User: How does a small helical binder grip a surface where exposed leucines and a phenylalanine lie among acidic and basic side chains? The target is a DUF2017 family protein from Microbacteriaceae, and the binder has 90 residues.

Target sequence: MNLTTERLIKLRADAQLERDTFLEHRVRMGEDPSVAYDLVPQVDELVVLTLRDEMLEERGQLAEYELARLAASSGSADADVHRANADRVEFELLREIAESVPELTVAVWRSADRLDL

Starting binder: MTIEELKKMSKEELVEVLAENKDDEEISKLAFAELIEKDPSPDDLTDKGFSPKAVVDMFIALRKESGSVYYRLLFRDFLDKVEANRKKKQ

Computed backbone of the complex, before any changes:
Amino acid sequence: MNLTTERLIKLRADAQLERDTFLEHRVRMGEDPSVAYDLVPQVDELVVLTLRDEMLEERGQLAEYELARLAASSGSADADVHRANADRVEFELLREIAESVPELTVAVWRSADRLDL
Amino acid sequence: MTIEELKKMSKEELVEVLAENKDDEEISKLAFAELIEKDPSPDDLTDKGFSPKAVVDMFIALRKESGSVYYRLLFRDFLDKVEANRKKKQ
Repeated sequence: MNLTTERLIKLRADAQLERDTFLEHRVRMGEDPSVAYDLVPQVDELVVLTLRDEMLEERGQLAEYELARLAASSGSADADVHRANADRVEFELLREIAESVPELTVAVWRSADRLDL
Repeated sequence: MTIEELKKMSKEELVEVLAENKDDEEISKLAFAELIEKDPSPDDLTDKGFSPKAVVDMFIALRKESGSVYYRLLFRDFLDKVEANRKKKQ
């Protein structure tokens, strides 16, 4: 991926707005603001998620990935296999992001930690 | 049907709108967007016959329109509830 400085700045600005929106949502649903602040991903982690989703979409893999995550969560037959496959795909994408956009390396590591990758 | 009407609806009413309007992509996307904001139970959807694929398709349709990571995070919360609901039934 070839990410310009201008694009990274826009991704961060959009992510900040959406982070604030999601924090407001969690508080509206009754979560303690201090707990919500600690549990909601940081701005650069949201940038990583945005890039990951773009890569999945470009590769035609978004539906397959989401079905695997839902199957894993629901405990369907072979849930452990579905979880492992989704985790492998995510790890590969996260590695590619860190290699392509060094400014996001710390956010990639934090994203991997949240998923126990 | 308008966005204002959908915003006033309960989770149960929104699931009925989804069930009654499966063939209307615009109504389905708006109703699902409002539903996911209300932290739905997975049983709310399965009781009305929505398959896992149907749920994923609704999320992907919403995501294509918005491009927003906000809805990604809401969907992550939904998946956490799916897992919690499974464990409750065990």

Reply: It has to cover the nonpolar groups without burying charges that lack a partner. The starting design does this mainly with its fifth and sixth helices, which lie across a largely helical site running from the target's Glu18 and Phe22 to its Leu70 and Ser74. All the structures and binding effects here come from computation rather than measurement.

User: In the binder, Val56 rests on the target's Glu66 and Leu67, and Leu73 on its Phe22, Pro41 and Leu46. How's binding affected by valine 56 to isoleucine with leucine 73 to glutamine?

Reply: Negatively, by a large predicted margin. No reliable bound arrangement emerges. An amide probably suits the nonpolar patch under position 73 poorly, but the bulkier isoleucine could also be responsible.

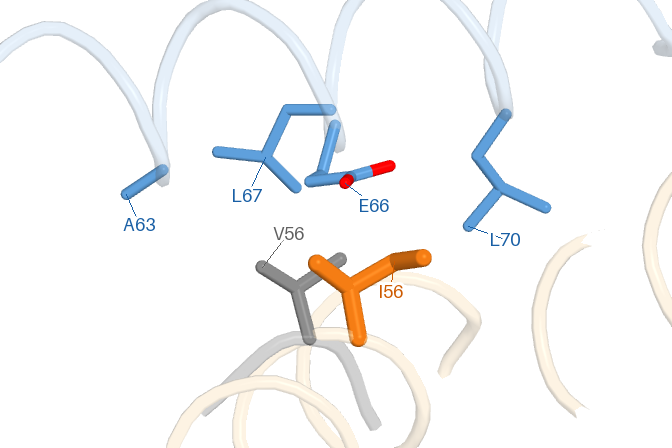
Valine 56 to isoleucine near target Glu66 and Leu67, with the old side chain gray, the new one orange and the target's residues blue. These views use one predicted model apiece and draw its polar contacts as dashes; the description keeps to bonds found in a majority of the models.

User: Binder Tyr70 lies against the target's Thr21, Phe22 and His25, with a backbone hydrogen bond to Glu18. Does tyrosine 70 to phenylalanine make a weaker binder?

Reply: Not weaker; stronger, in the prediction, so it becomes the running best. The ring keeps its packing partners, though the hydrogen bond goes. Binder Glu37 trades a salt bridge with target Arg28 for a backbone hydrogen bond to His25. Perhaps the hydroxyl costs more to shield from water than it gives back.

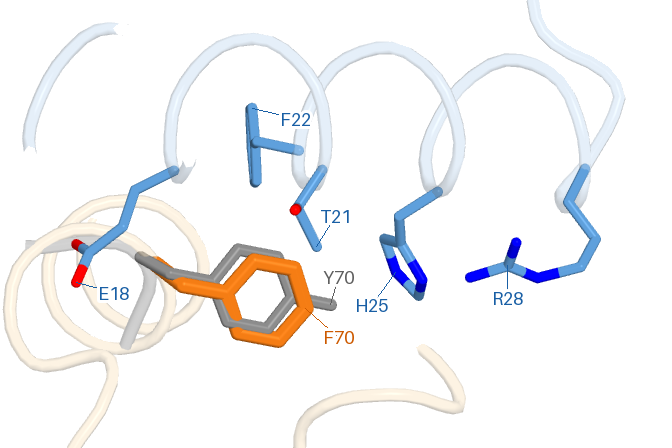
Tyrosine 70 to phenylalanine, with target Glu18, Thr21, Phe22 and His25.

User: Binder Lys64 pairs with target Glu57, and binder Leu74 touches target Phe22. How does lysine 64 to asparagine with leucine 74 to phenylalanine fare against the running best?

Reply: It is predicted to fare worse. The new ring reaches the target's His25 as well as Phe22, but Asn64 has no lasting partner, and binder Phe59 slips off target Glu66. The missing salt bridge or the added bulk could explain it.

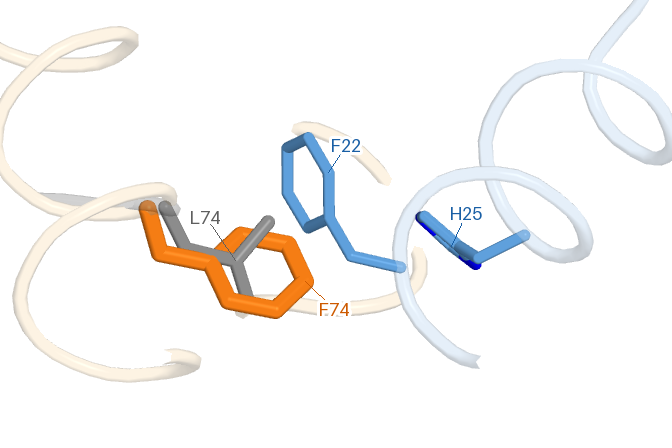
Leucine 74 to phenylalanine, with target Phe22 and His25.

User: Binder Val69, at the start of the sixth helix, meets the target's Glu18 and Leu46. How's binding affected by valine 69 to isoleucine?

Reply: It isn't, really, in the prediction, and the running best stays. Isoleucine also reaches target Leu49, so there seems to be room for the extra carbon but little reward for it.

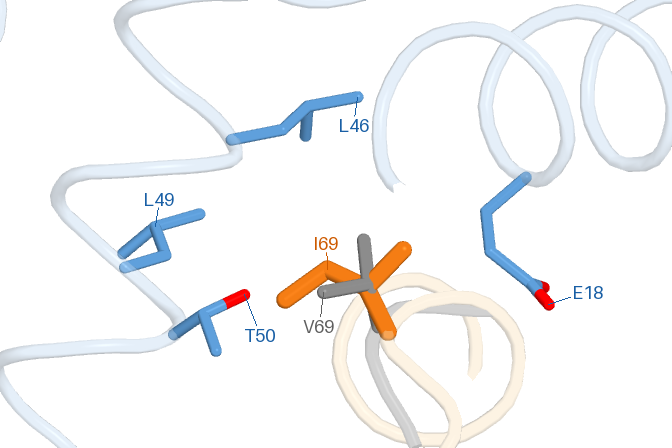
Valine 69 to isoleucine, with target Glu18, Leu46 and Leu49.

User: Binder Leu79 sits against target Leu70. Might leucine 79 to tryptophan weaken binding?

Reply: Yes, the predicted binding is much weaker. Tryptophan still touches target Leu70, but binder Arg86 loses its hydrogen bond to the backbone of target Ser73. The large indole may push this end of the helix out of position.

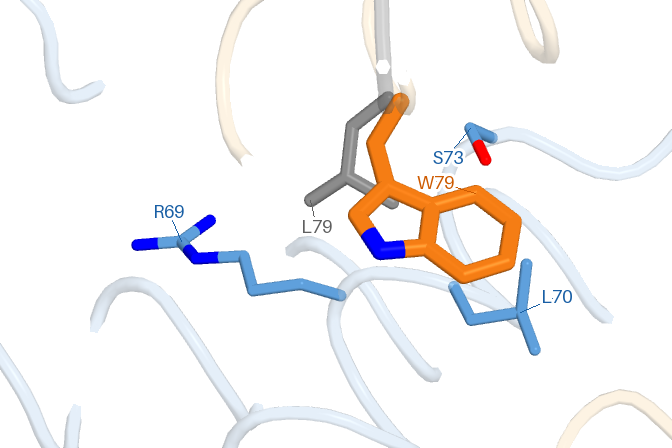
Leucine 79 to tryptophan, with target Arg69, Leu70 and Ser73.

User: Binder Met58, in the fifth helix, has no lasting contact with the target. How does methionine 58 to phenylalanine compare?

Reply: It fares about equally in the model and is not kept. The ring doesn't engage the target either, which is probably why little changes.

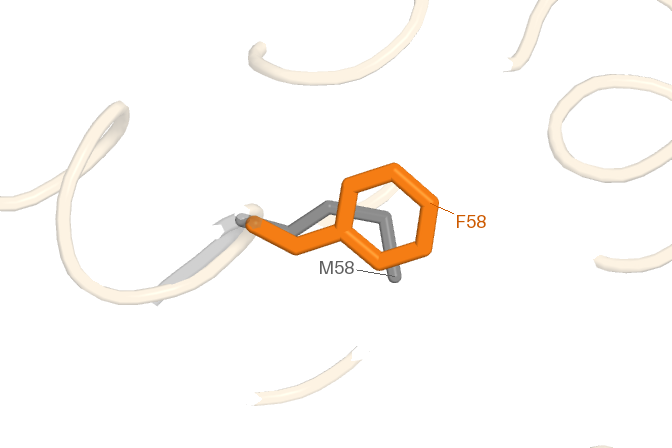
Methionine 58 to phenylalanine, with no target residue near enough to be drawn.

User: Back to binder Val56, on the target's Glu66 and Leu67. How's binding affected by valine 56 to asparagine alone?

Reply: Very negatively: the prediction finds no dependable complex. Here the loss belongs to position 56. Asparagine is close to valine in size but polar, so this spot beside target Leu67 probably needs a hydrocarbon surface.

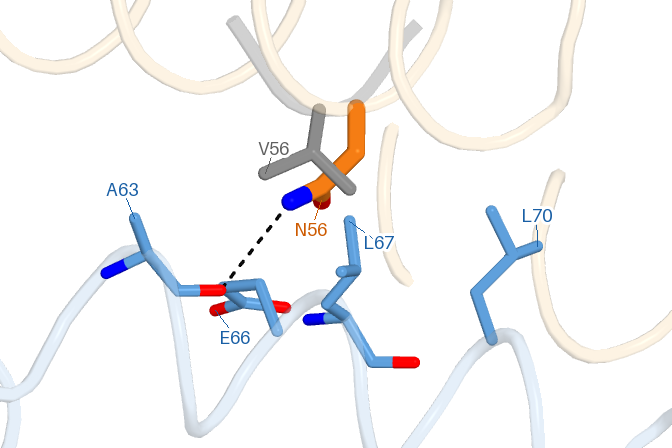
Valine 56 to asparagine, with target Ala63, Glu66, Leu67 and Leu70.

User: Binder Phe70 covers the target's Thr21, Phe22 and His25. Would phenylalanine 70 to methionine give a weaker binder?

Reply: Yes, a far weaker one, as computed. Methionine keeps the target's Thr21 and Phe22 but misses His25, and binder Glu37 loses its bond to that histidine too. Since tyrosine and phenylalanine both span this patch, a flat, rigid ring seems to matter more than greasiness alone.

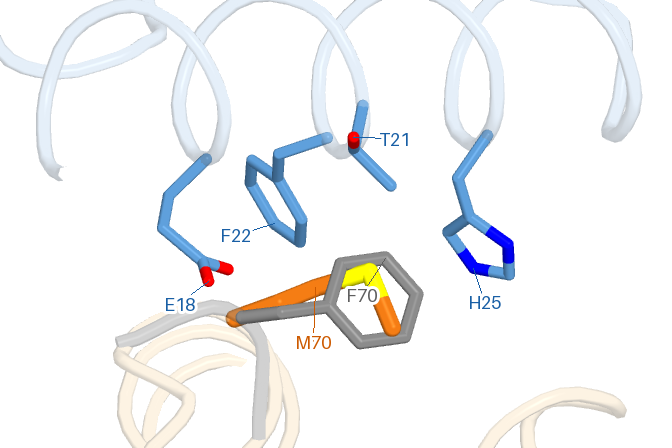
Phenylalanine 70 to methionine, with target Thr21, Phe22 and His25.

User: Binder Arg63 leans on the target's Asp53 and Leu62 and pairs with its Glu57, while binder Leu73 contacts the target's Phe22, Pro41 and Leu46. How does arginine 63 to alanine with leucine 73 to isoleucine fare?

Reply: Far worse, with no well-defined complex predicted. Alanine removes a positive charge from an acidic patch, and isoleucine branches closer to the backbone than leucine, which could spoil the fit. Their effects can't be separated.

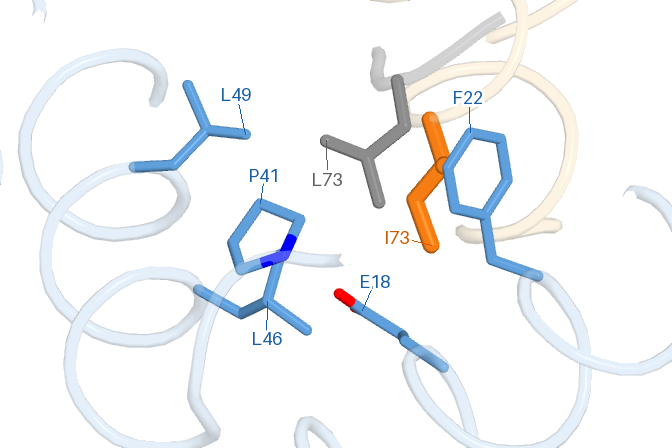
Leucine 73 to isoleucine, with target Phe22, Pro41, Leu46 and Leu49.

User: Binder Val69 touches the target's Glu18 and Leu46. How's binding affected by valine 69 to proline?

Reply: Negatively, and the predicted drop is large. Proline keeps only target Glu18, and binder Arg72 loses its salt bridge to target Glu66 while gaining a hydrogen bond to Thr50. The ring probably reaches less far than valine or isoleucine and may reshape the start of the helix.

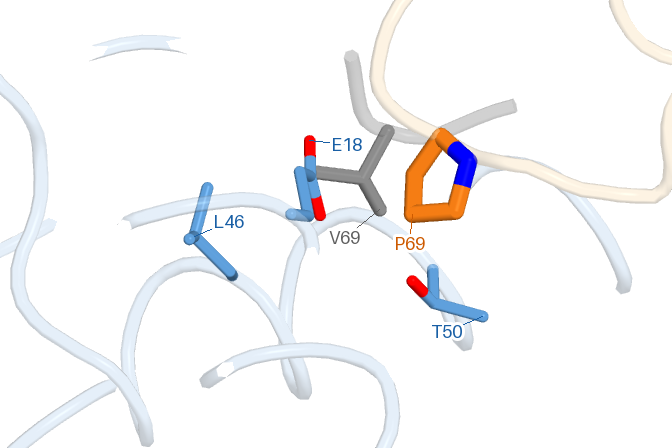
Valine 69 to proline, with target Glu18, Leu46 and Thr50.

User: Binder Asp39, in a loop, grazes target Met29, and binder Leu79 rests on target Leu70. Does aspartate 39 to glutamate with leucine 79 to alanine weaken binding?

Reply: Yes, greatly, according to the prediction, which no longer places the binder reliably. I suspect the loss of leucine against leucine more than the conservative change at the edge, but this candidate doesn't isolate either.

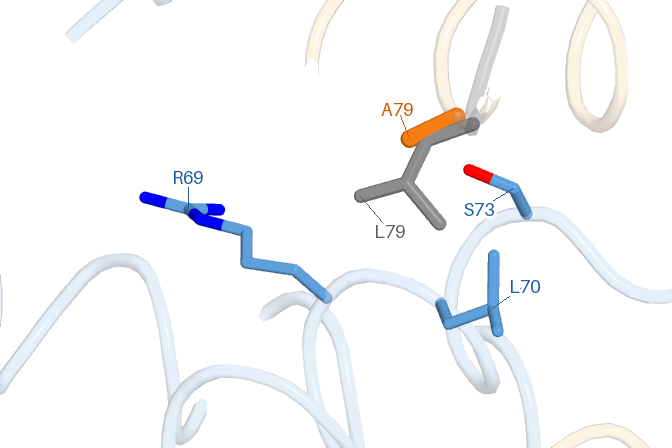
Leucine 79 to alanine, with target Arg69, Leu70 and Ser73.

User: Binder Lys53 just brushes target Leu67, and binder Ile60 fits against the target's Leu62 and Ala63. How does lysine 53 to phenylalanine with isoleucine 60 to leucine compare?

Reply: Its predicted binding is worse. Phe53 settles onto target Leu67 and Leu60 keeps the old partners, but binder Val82 comes away from target Leu70. Either substitution may shift the helices, so a local gain need not help the whole.

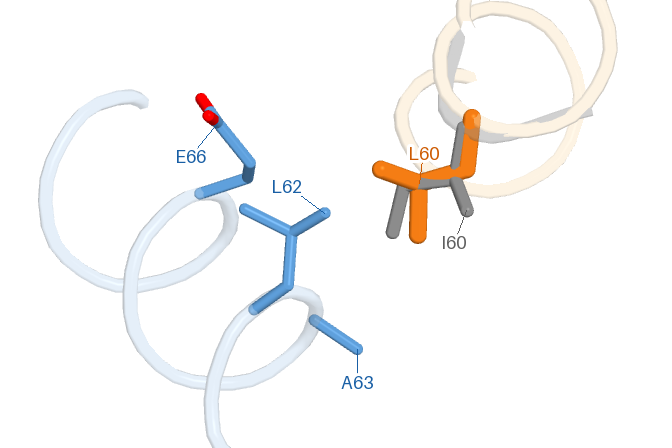
Isoleucine 60 to leucine, with target Leu62, Ala63 and Glu66.

User: Binder Glu37 has its backbone hydrogen bond to target His25, and binder Val82 contacts the target's Leu70, Ser73 and Ser74. How's binding affected by glutamate 37 to tyrosine with valine 82 to serine?

Reply: The predicted effect is strongly negative. Tyr37 lies against target His25 without that bond, and Ser82 only skims target Ser73. Losing valine's nonpolar cover over target Leu70 is a plausible cause, though the tyrosine may share the blame.

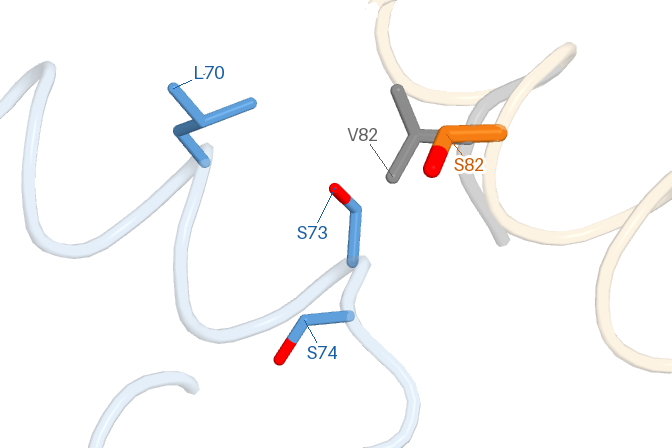
Valine 82 to serine, with target Leu70, Ser73 and Ser74.

User: Binder Val69 meets the target's Glu18 and Leu46, and binder Phe75 hardly reaches target Glu66. Is the binder weaker with valine 69 to isoleucine and phenylalanine 75 to tryptophan?

Reply: Not weaker; it is predicted to be stronger, and both substitutions enter the running best. Ile69 contacts the target's Glu18 and Leu49, and Trp75 hydrogen-bonds to target Glu66, presumably through the indole NH that phenylalanine lacks. Since the isoleucine alone makes little difference, the tryptophan probably supplies the gain, alone or in concert with it.

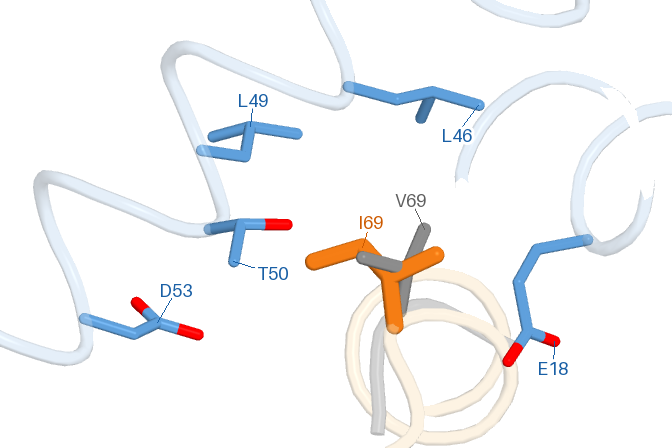
Valine 69 to isoleucine, with target Glu18, Leu46 and Leu49.

User: Binder Pro42, in the fourth helix, has no persistent target contact, and binder Pro52 only grazes the target's Leu67 and Leu70. How does proline 42 to tyrosine with proline 52 to glutamate fare?

Reply: It fares better in the prediction and becomes the running best. Tyr42 lies on the target's Leu70 and Ser74. Glu52 rests against the target's Leu70 and Ala71 and hydrogen-bonds to its Ser74 and Ser76. The longer side chains appear to close around this end of the target helix, though neither can be credited separately.

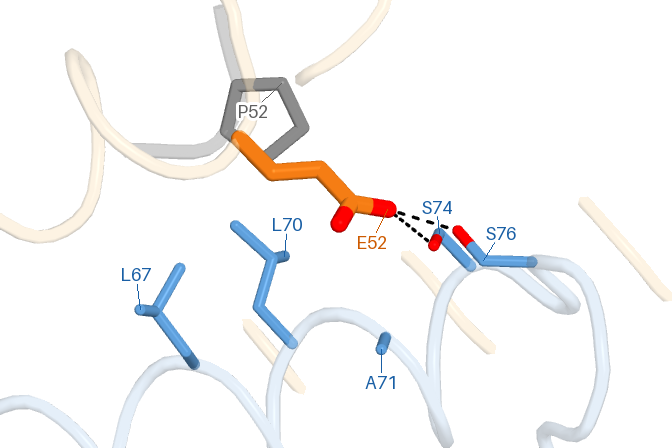
Proline 52 to glutamate, with target Leu70, Ala71, Ser74 and Ser76.

User: Binder Glu52 makes those contacts, while binder Arg86 bonds to the backbone of target Ser73, touches Ser74 and Gly75, and sits near the like charge of target Arg83. How's binding affected by glutamate 52 to methionine with arginine 86 to serine?

Reply: Hardly at all, as modelled, so neither is kept. Met52 gives up the hydrogen bonds but covers the target's Leu67, Leu70 and Ala71. Ser86 bonds to the backbone of target Ser74 and removes the repulsion. Both positions may be tolerant, or a gain may offset a loss.

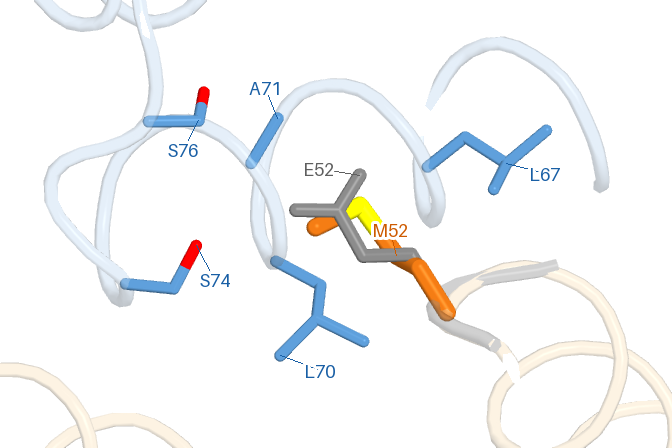
Glutamate 52 to methionine, with target Leu67, Leu70, Ala71 and Ser74.

User: Binder Tyr42 lies on the target's Leu70 and Ser74, and binder Ile60 on its Leu62 and Ala63. Might tyrosine 42 to valine with isoleucine 60 to histidine make a weaker binder?

Reply: Yes, a much weaker one, by prediction. Val42 falls short of the target, and binder Glu52 loses its hold on the target's Ala71 and Ser76. His60 adds a contact with target Glu66 but sets a polar ring on a nonpolar patch. Either change could be costly.

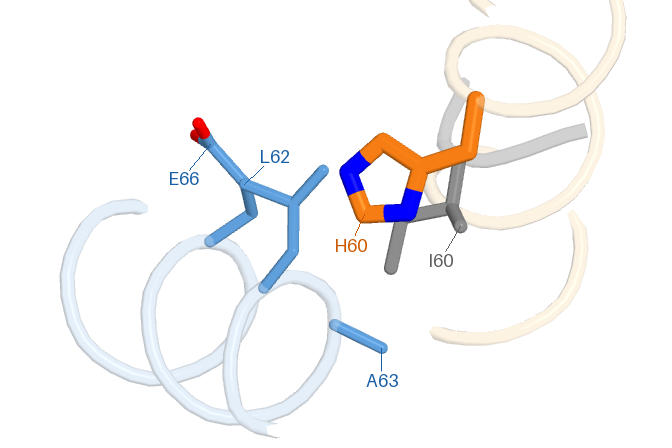
Isoleucine 60 to histidine, with target Leu62, Ala63 and Glu66.

User: Binder Phe78 makes only glancing contact with target Leu70. How does phenylalanine 78 to tyrosine compare with the running best?

Reply: It is computed to fare about equally and is not carried forward. Tyrosine is just as marginal to the interface, and the contacts gained and lost elsewhere seem to balance.

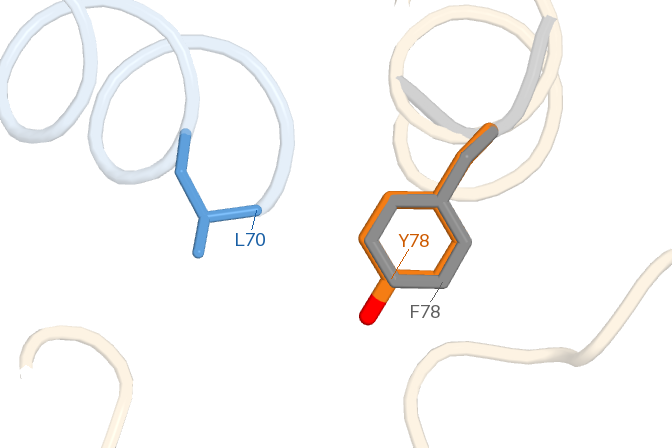
Phenylalanine 78 to tyrosine, with target Leu70.

User: Binder Lys53 brushes target Leu67, and binder Phe59 lies against target Glu66. How's binding affected by lysine 53 to asparagine with phenylalanine 59 to arginine?

Reply: Negatively, with a large predicted loss. Asn53 stays peripheral. Arg59 forms a salt bridge with target Glu66, but binder Arg72 loses its own bridge to that residue. The arginine may merely displace an existing partner while sacrificing the ring's packing, although the asparagine's share is unknown.

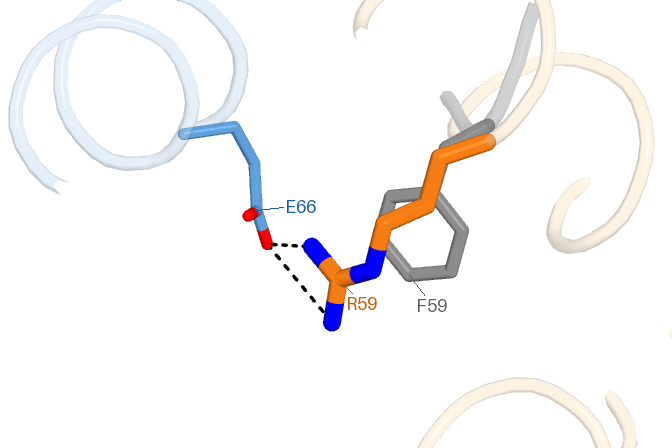
Phenylalanine 59 to arginine, with target Glu66.

User: Which design comes out best overall?

Reply: The one carrying proline 42 to tyrosine, proline 52 to glutamate, valine 69 to isoleucine, tyrosine 70 to phenylalanine and phenylalanine 75 to tryptophan. It is predicted to bind far better than the starting design, with a well-defined interface.

Final binder: MTIEELKKMSKEELVEVLAENKDDEEISKLAFAELIEKDPSYDDLTDKGFSEKAVVDMFIALRKESGSIFYRLLWRDFLDKVEANRKKKQ

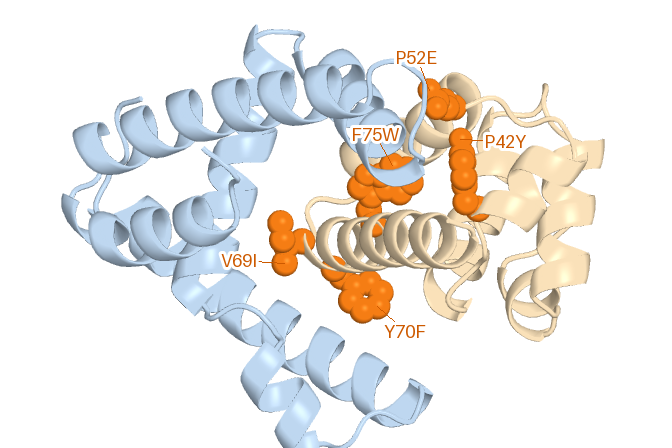
The whole final complex, with the target pale blue, the binder pale orange and the side chains that differ from the start as orange spheres.

User: So what does this target want from a binder?

Reply: The predictions favor nonpolar cover on two patches. Around the target's Phe22, His25 and Leu46, they favor phenylalanine at binder position 70 and valine or isoleucine at 69, alongside Leu73 and Leu74. Along the target helix from Leu62 to Leu70, they favor binder Val56 and Leu79, supported by Phe59, Ile60 and Val82. The evidence for those supporting residues, and for Leu73 and Leu74, comes only from paired substitutions.

Between the patches, the target's Asp53 and Glu66 take polar partners: binder Arg63 and Arg72 for salt bridges, and Trp75 as a hydrogen-bond donor. Near the target's Leu70 and Ser74, the predictions favor binder Tyr42 together with Glu52, and methionine at 52 does about as well when paired with serine at 86. Binder positions 58 and 78 tolerate the substitutions tried, without benefit.

They disfavor asparagine at binder position 56, proline at 69, methionine at 70 and tryptophan at 79. More generally, they argue against shrinking the nonpolar contacts or making them polar, and against adding a contact that displaces an existing one.